# Designing a minibinder against a DUF2795 domain-containing protein

The target is a DUF2795 domain-containing protein from Nostocaceae.

Target sequence: MSTKSQAGREHQRGPDKGEAYGVAAVTQALAGIDFPASKKEILQQAKGHEEIHWTKDKTIDLRSLLDQTGQDRFESMPELVEAISQRSREEELS

Starting binder sequence: EPGRRQYLRFMRDLYRMARRKGLSPRMIRRVRRALRELERASEEEFARLAEKFEPLVLRALPAMR

Structure prediction before any mutation:
Amino acid sequence: MSTKSQAGREHQRGPDKGEAYGVAAVTQALAGIDFPASKKEILQQAKGHEEIHWTKDKTIDLRSLLDQTGQDRFESMPELVEAISQRSREEELS
Amino acid sequence: EPGRRQYLRFMRDLYRMARRKGLSPRMIRRVRRALRELERASEEEFARLAEKFEPLVLRALPAMR
């Protein structure tokens, strides 16, 4: 029945119930977006889902990431995902 | 399945960019194979395959910098 999410309230068995990680989390948050897209358009599409579950232990704030890149325009989803991945790697090395 | 459709679009774009940027033939074949498996996957299998292929995807992206 449609009350499926009730199981996730008390008994969290990890984030696998309807949650995506990594690239799938990005594509899910931005489902329906068309490229090229500006920072404003990306954030509008992700409204309400700006925290991206990159790994089980790491979330990325999409607004903060886009502010830090200085890049206002992205030509494709791979370009955006690469920016996210690059930023995540740089934070771990610093 | 808007997220699935967007993921497939992402994989198609990744494949196109891999060829454009001249990644190794082995890497291009791996990306193409992953894309084909995802395109034919049932909804039940899609999430598992996307998780399986995440390391390949993340390995391919830095080479395009």
């Amino acid at each position: 029945m449609s009350t499926k999410s009730q199981a996730g309230r008390e008994h969290q068995r990890g984030p696998d119930k309807g949650e995506a990680y990594g690239v799938a989390a990005v594509t899910q948050a931005l489902a329906g977006i068309d490229f090229p897209a500006s920072k404003k358009e990306i954030l509008q599409q992700a409204k309400g889902h700006e925290e991206i579950h990159w790994t089980k232990d790491k979330t990325i704030d999409l607004r903060s990431l886009l502010d830090q890149t200085g890049q206002d325009r992205f030509e494709s989803m791979p370009e955006l995902v690469e920016a996210i991945s690059q930023r995540s790697r740089e934070e771990e090395l610093s | 399945e808007p997220g699935r459709r967007q993921y497939l679009r992402f994989m198609r774009d990744l494949y196109r960019m891999a060829r454009r940027k001249g990644l190794s033939p082995r890497m291009i074949r791996r990306v193409r194979r992953a894309l084909r498996e995802l395109e034919r996957a049932s909804e039940e299998e899609f999430a598992r395959l996307a998780e399986k292929f995440e390391p390949l995807v993340l390995r391919a992206l830095p080479a395009m910098r």

Every complex described here is a computed model, and every binding outcome is a prediction drawn from it, not a measurement.

## Helix 3 and the target backbone at V23

Step 1 makes the substitution E54L in the binder's third helix. The original glutamate lies against target G22 and V23 and forms a hydrogen bond with the V23 backbone. Predicted affinity decreases sharply, and the model no longer places the binder with confidence. Leucine has no polar group on its side chain, so losing the hydrogen bond is a likely cause.

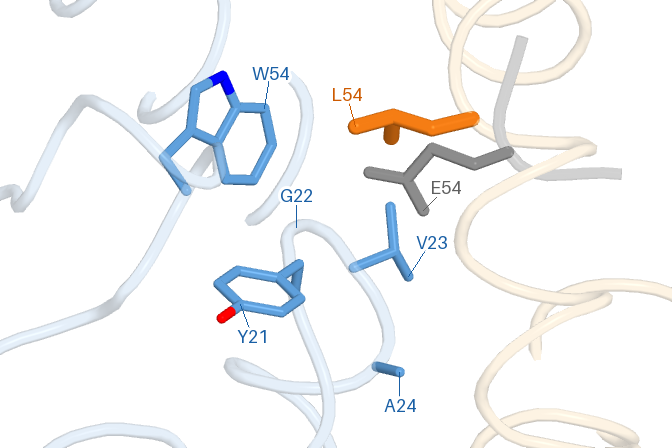
E54L beside target Y21, G22, V23, A24 and W54, with the old side chain in gray, the new one in orange and target residues in blue. These views use one predicted model apiece and draw its polar contacts as dashes; the text goes by what most predictions agree on, which may be fewer bonds.

Step 2 replaces the same glutamate with a shorter acid, E54D. This is predicted to be harmful. Aspartate still touches target V23 and bonds to its backbone, but misses G22. On helix 1, binder Q6 loses its contacts with target A31 and G32, and binder R9 loses its salt bridge to target D34. Keeping the bond with a shorter side chain may pull the binder out of position.

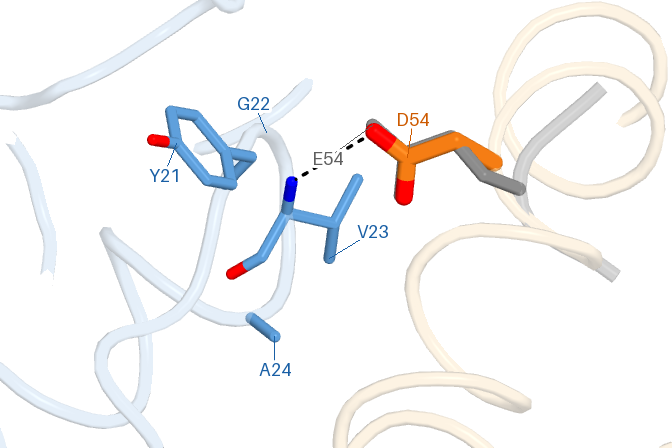
E54D with target Y21, G22, V23 and A24.

Step 3, E54T, offers the target's V23 backbone a hydroxyl in place of the carboxylate. By the model, this variant is far less likely to bind, and it has no reliable placement. Threonine can form hydrogen bonds, but it probably lacks the reach or charge that this site favors. The starting sequence remains the best design so far.

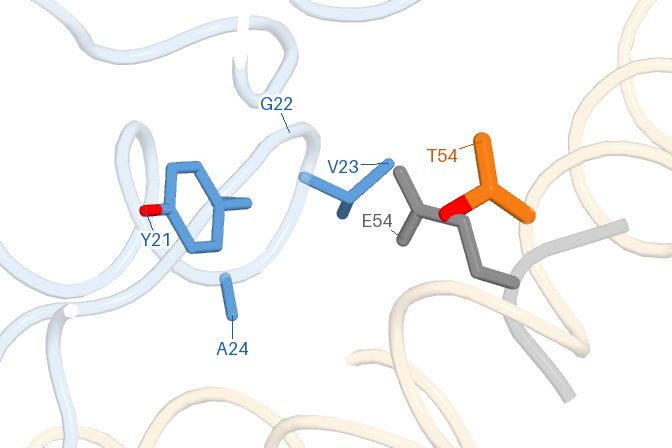
E54T alongside target Y21, G22, V23 and A24.

## The patch around target T27 and M77, and nearby positions

Step 4 makes F10L in helix 1, where the phenylalanine spans target V23, T27, M77, P78 and V81. Predicted affinity increases, and this becomes the best design so far. Leucine touches only M77 and P78, but binder L58 now reaches target V23, and binder Q6 trades its hydrogen bond to the target's G32 backbone for bonds to those of A31 and I33. A smaller hydrophobic residue may let the neighboring contacts settle differently, outweighing what it gives up itself.

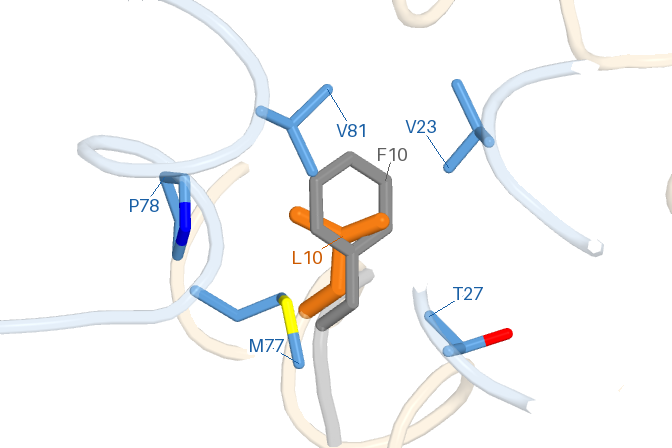
F10L among target V23, T27, M77, P78 and V81.

Step 5 adds F53Y to the L10 design, at a helix 3 position with no lasting contact with the target. The substitution is predicted to be harmless, though no improvement, and is not kept. Tyrosine also makes no consistent contact, so its hydroxyl presumably has nothing to add at the interface.

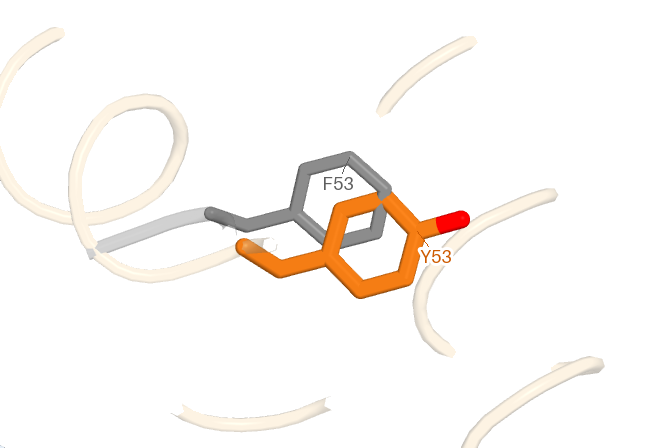
F53Y, with no target residue near enough to be drawn.

Step 6 is Y7K, on helix 1, where the tyrosine rests on target V23, A24 and T27. It is predicted to be very harmful, and the model finds no convincing arrangement of the complex. A flexible, charged lysine is probably a poor replacement for a flat ring over these small, uncharged side chains.

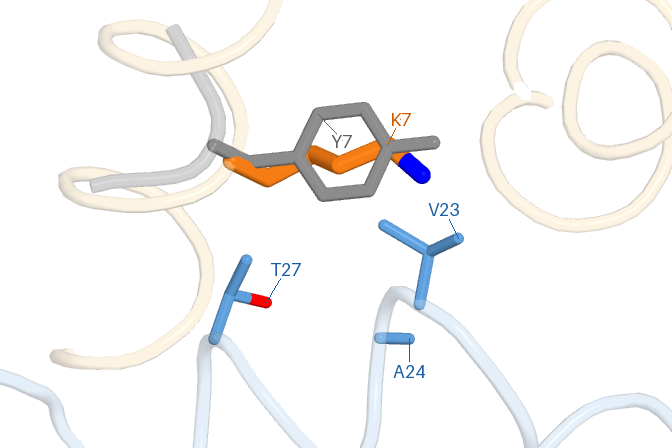
Y7K with target V23, A24 and T27.

Step 7, Y7F, removes only the hydroxyl from that same tyrosine. Predicted affinity is essentially unchanged, and Y7 stays. Phenylalanine covers target V23, A24 and T27 as before, while binder Q6 gains a hydrogen bond to the backbone of target L30. This suggests that the ring does the work at position 7 and the hydroxyl is dispensable.

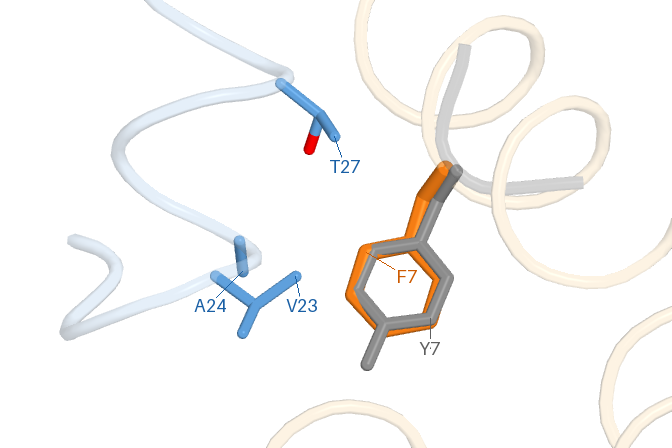
Y7F beside target V23, A24 and T27.

Step 8 combines Y7F with L61Q and P62Y in helix 3. Beforehand, binder Y7 covers its usual patch, L61 lies against target P78, V81 and E82, and P62 only grazes E82. By the model, the variant is about as likely to bind as the best design so far, and none of its substitutions is carried forward. F7 keeps the ring's contacts, Q61 holds target P78 and V81 but not E82, and Y62 reaches target R89. Binder L14 and V57 pick up target P78 and V23, respectively, and the bond from Q6 to target L30 reappears. Gains and losses may cancel, or each may be small; new contacts alone do not guarantee a better prediction.

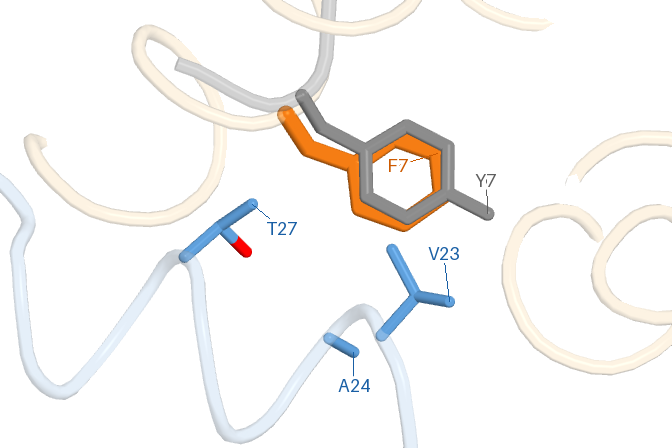
The Y7F substitution of step 8, with target V23, A24 and T27.

Step 9, Y7E, puts an acid where the ring covers target V23, A24 and T27. Predicted affinity decreases steeply. Glutamate touches T27 and forms a hydrogen bond with it, but leaves V23 and A24; elsewhere, binder E54 gains contact with target G22. The new bond apparently cannot pay for the lost nonpolar packing. With both charges faring badly and phenylalanine tolerated, position 7 seems to favor an aromatic ring.

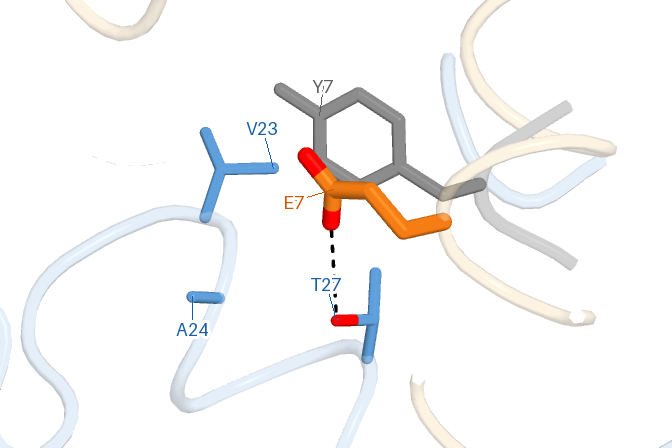
Y7E next to target V23, A24 and T27.

## Contacts along both binding helices

Step 10 makes L58A in helix 3, where the leucine sits against target V23 and W54. The variant is much less likely to bind, by the model, which cannot settle on a position for it. Alanine's methyl group is probably too small to fill the space against the target's valine and tryptophan, so L58 is retained.

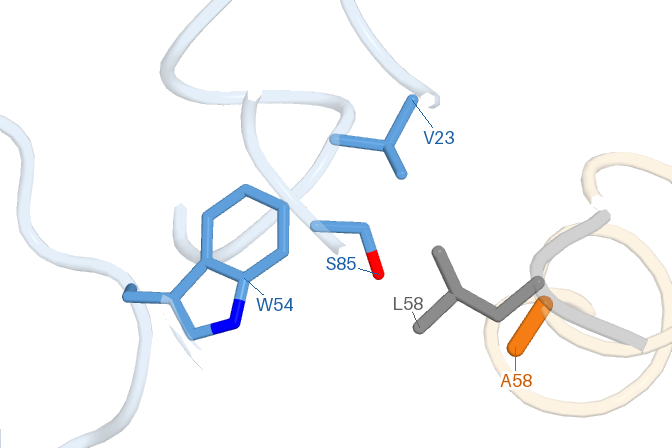
L58A with target V23, W54 and S85.

Step 11 makes three substitutions in helix 1: Q6A, R9K and L10F. Binder Q6 touches target T27, A31 and M77 and bonds to the backbones of A31 and I33. Binder R9 has no stable partner in this design, and L10 touches target M77 and P78. Together the changes are predicted to be helpful, and all three enter the best design so far. A6 keeps contact with target T27 and A31 without the hydrogen bonds, K9 has no stable partner either, and F10 again spans target V23, T27, M77, P78 and V81. Binder Y7 loses target T27, and binder L58 loses target V23.

Because L10F reverses step 4, this design differs from the start only by Q6A and R9K. That pair therefore appears helpful when phenylalanine is present, although neither is tested alone. One possible explanation is that glutamine and phenylalanine crowd each other around target T27 and M77, so that shrinking either one improves the fit.

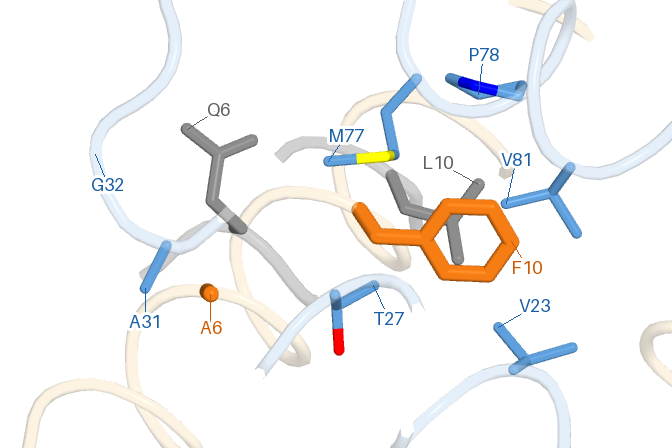
L10F and Q6A among target V23, T27, A31, G32, M77, P78 and V81.

Step 12 tries E54D in this new background, where the glutamate touches target G22 and V23 and bonds to the V23 backbone. Predicted affinity decreases, and E54 stays. As in step 2, aspartate keeps the V23 interactions and loses G22, although here binder Y7 regains target T27. The same result in two backgrounds strengthens the inference that glutamate's length matters as well as its charge.

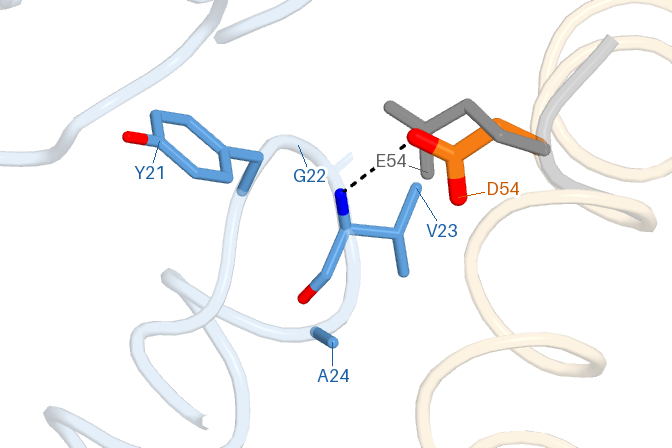
E54D in step 12, with target Y21, G22, V23 and A24.

## Around target P78 and A24

Step 13 is M17W, at a helix 1 methionine that leans on target P78. The substitution is predicted to be strongly harmful. Tryptophan contacts target S76 instead, and binder R65 gains a salt bridge with target E82. The large, rigid ring may be unable to fit against the proline as a flexible methionine does, though the contacts alone do not explain so large a drop.

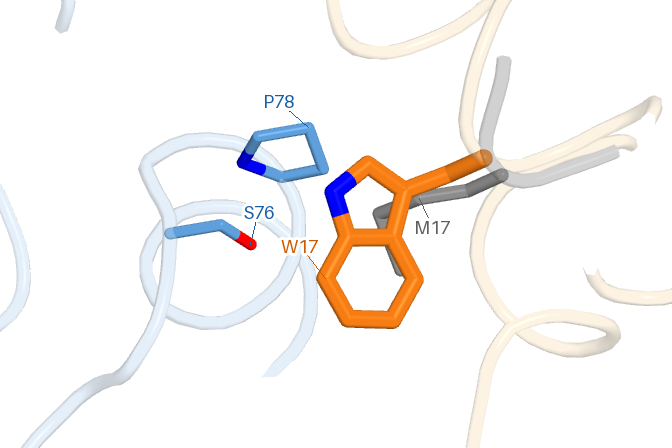
M17W with target S76 and P78.

Step 14 combines P2L, L58I and L61R. Binder P2 just brushes target A31, L58 rests on target W54, and L61 meets target P78, V81 and E82. Predicted affinity decreases greatly, and no dependable model of the complex emerges. Arginine may bring an unwelcome charge against P78 and V81, and isoleucine's branch near the backbone may spoil the fit to W54. Since all three substitutions arrive together, the blame cannot be assigned to any one.

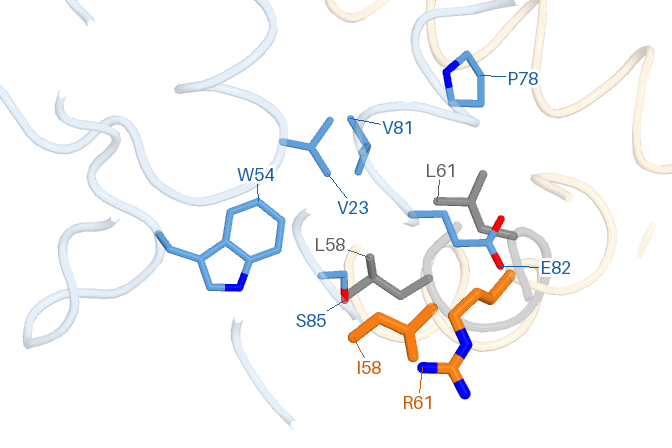
L61R and L58I with target V23, W54, P78, V81, E82 and S85.

Step 15 makes A50V in helix 3 of the design from step 11, where the alanine has no regular contact with the target. By the model, the variant is more likely to bind, and it becomes the best design so far. Valine makes only glancing contact with target A24. Farther along, binder R65 gains a salt bridge with target E82, but also comes close to the like charge of target R89. The extra nonpolar bulk may help seat the helix, although these contacts explain the gain only in part.

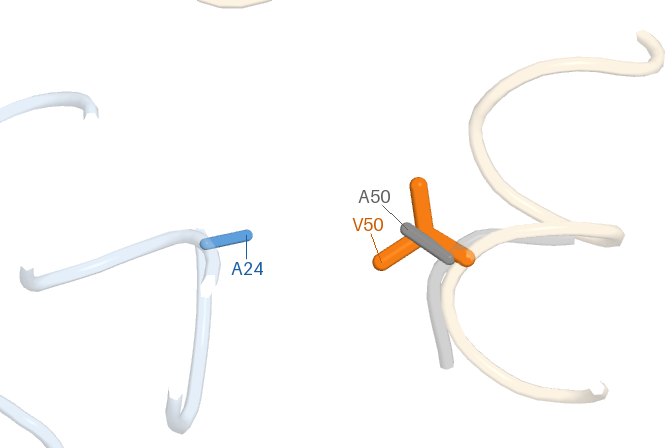
A50V beside target A24.

Step 16 adds D13Y, L14F and E51P to the V50 design. Binder D13 and L14 both touch target P78, while E51 touches target P15. The combination is predicted to be very harmful and is dropped. Both new rings still contact P78, but proline 51 loses P15 and the binder shifts on the target. Binder M64 leaves target P78, and R65 moves away from target R89. Proline lacks the backbone hydrogen that a helix uses for its internal bonds, so it may distort helix 3. The two rings may also crowd P78, and this step cannot separate those effects.

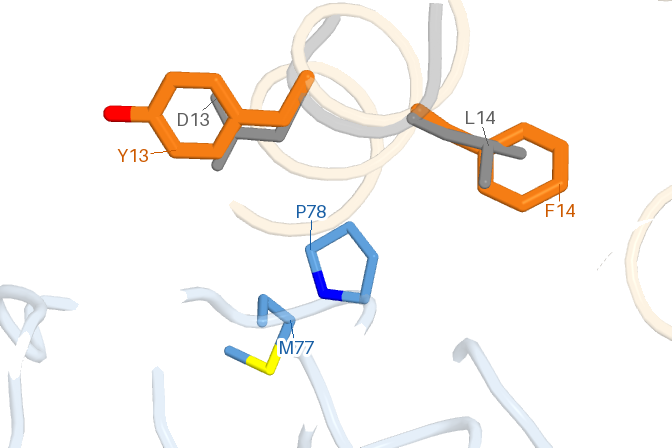
D13Y and L14F with target M77 and P78.

Step 17, F10K, replaces the ring that spans target V23, T27, M77, P78 and V81. Predicted affinity decreases sharply, and the binder's placement becomes uncertain. Lysine would put a charge into a largely hydrophobic site, which probably explains why it fares so much worse than either leucine or phenylalanine.

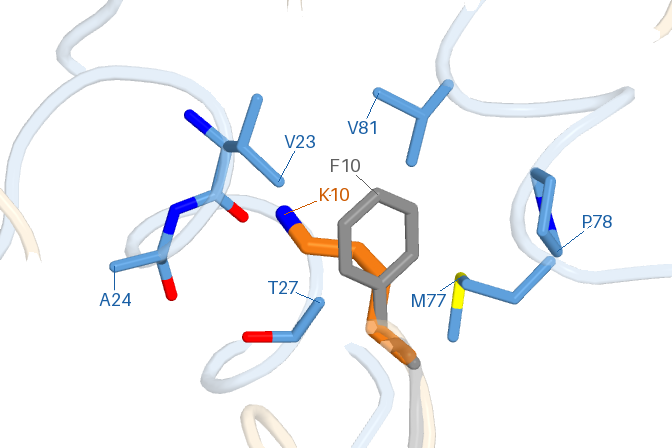
F10K, laid onto the earlier design's pose, with target V23, A24, T27, M77, P78 and V81.

## The interface as a whole

The best design overall comes from step 15 and differs from the start by Q6A, R9K and A50V. Its predicted affinity is far higher than that of the starting design, and its interface is modelled with confidence.

Final binder sequence: EPGRRAYLKFMRDLYRMARRKGLSPRMIRRVRRALRELERASEEEFARLVEKFEPLVLRALPAMR

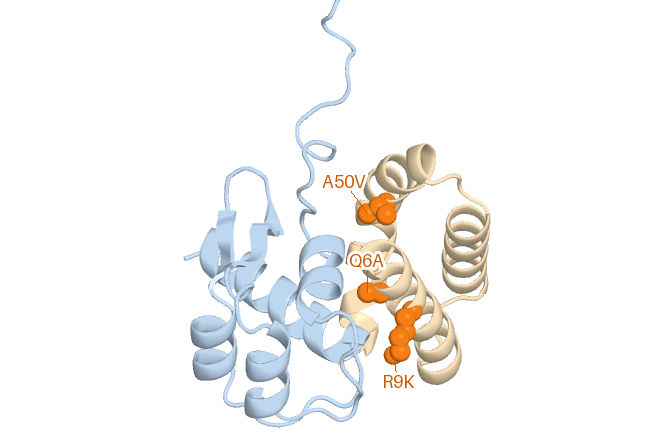
The whole final complex, with the target in pale blue, the binder in pale orange and the side chains that differ from the start as orange spheres.

The predictions favor a binder that covers the target's largely nonpolar surface around V23, T27, M77, P78 and V81 with two helices. On helix 1, this means an aromatic ring at position 7, either tyrosine or phenylalanine, and a hydrophobic residue at position 10. Leucine does better there alongside Q6 and R9, while the best combination has phenylalanine with A6 and K9. Methionine is favored over tryptophan at position 17.

On helix 3, the predictions favor glutamate at position 54 to reach the target's V23 backbone, leucine at 58 against target W54, and valine over alanine at 50. Binder L61 covers target P78 and V81, though glutamine is tolerated there in one combination, and position 53 accepts either phenylalanine or tyrosine.

The predictions argue against a charge at binder position 7, lysine at 10, aspartate, threonine or leucine at 54, and trimming 58 to alanine. Proline within helix 3, arginine at 61 and added bulk at 13 and 14 also deserve caution, although the evidence against them comes only from combined substitutions.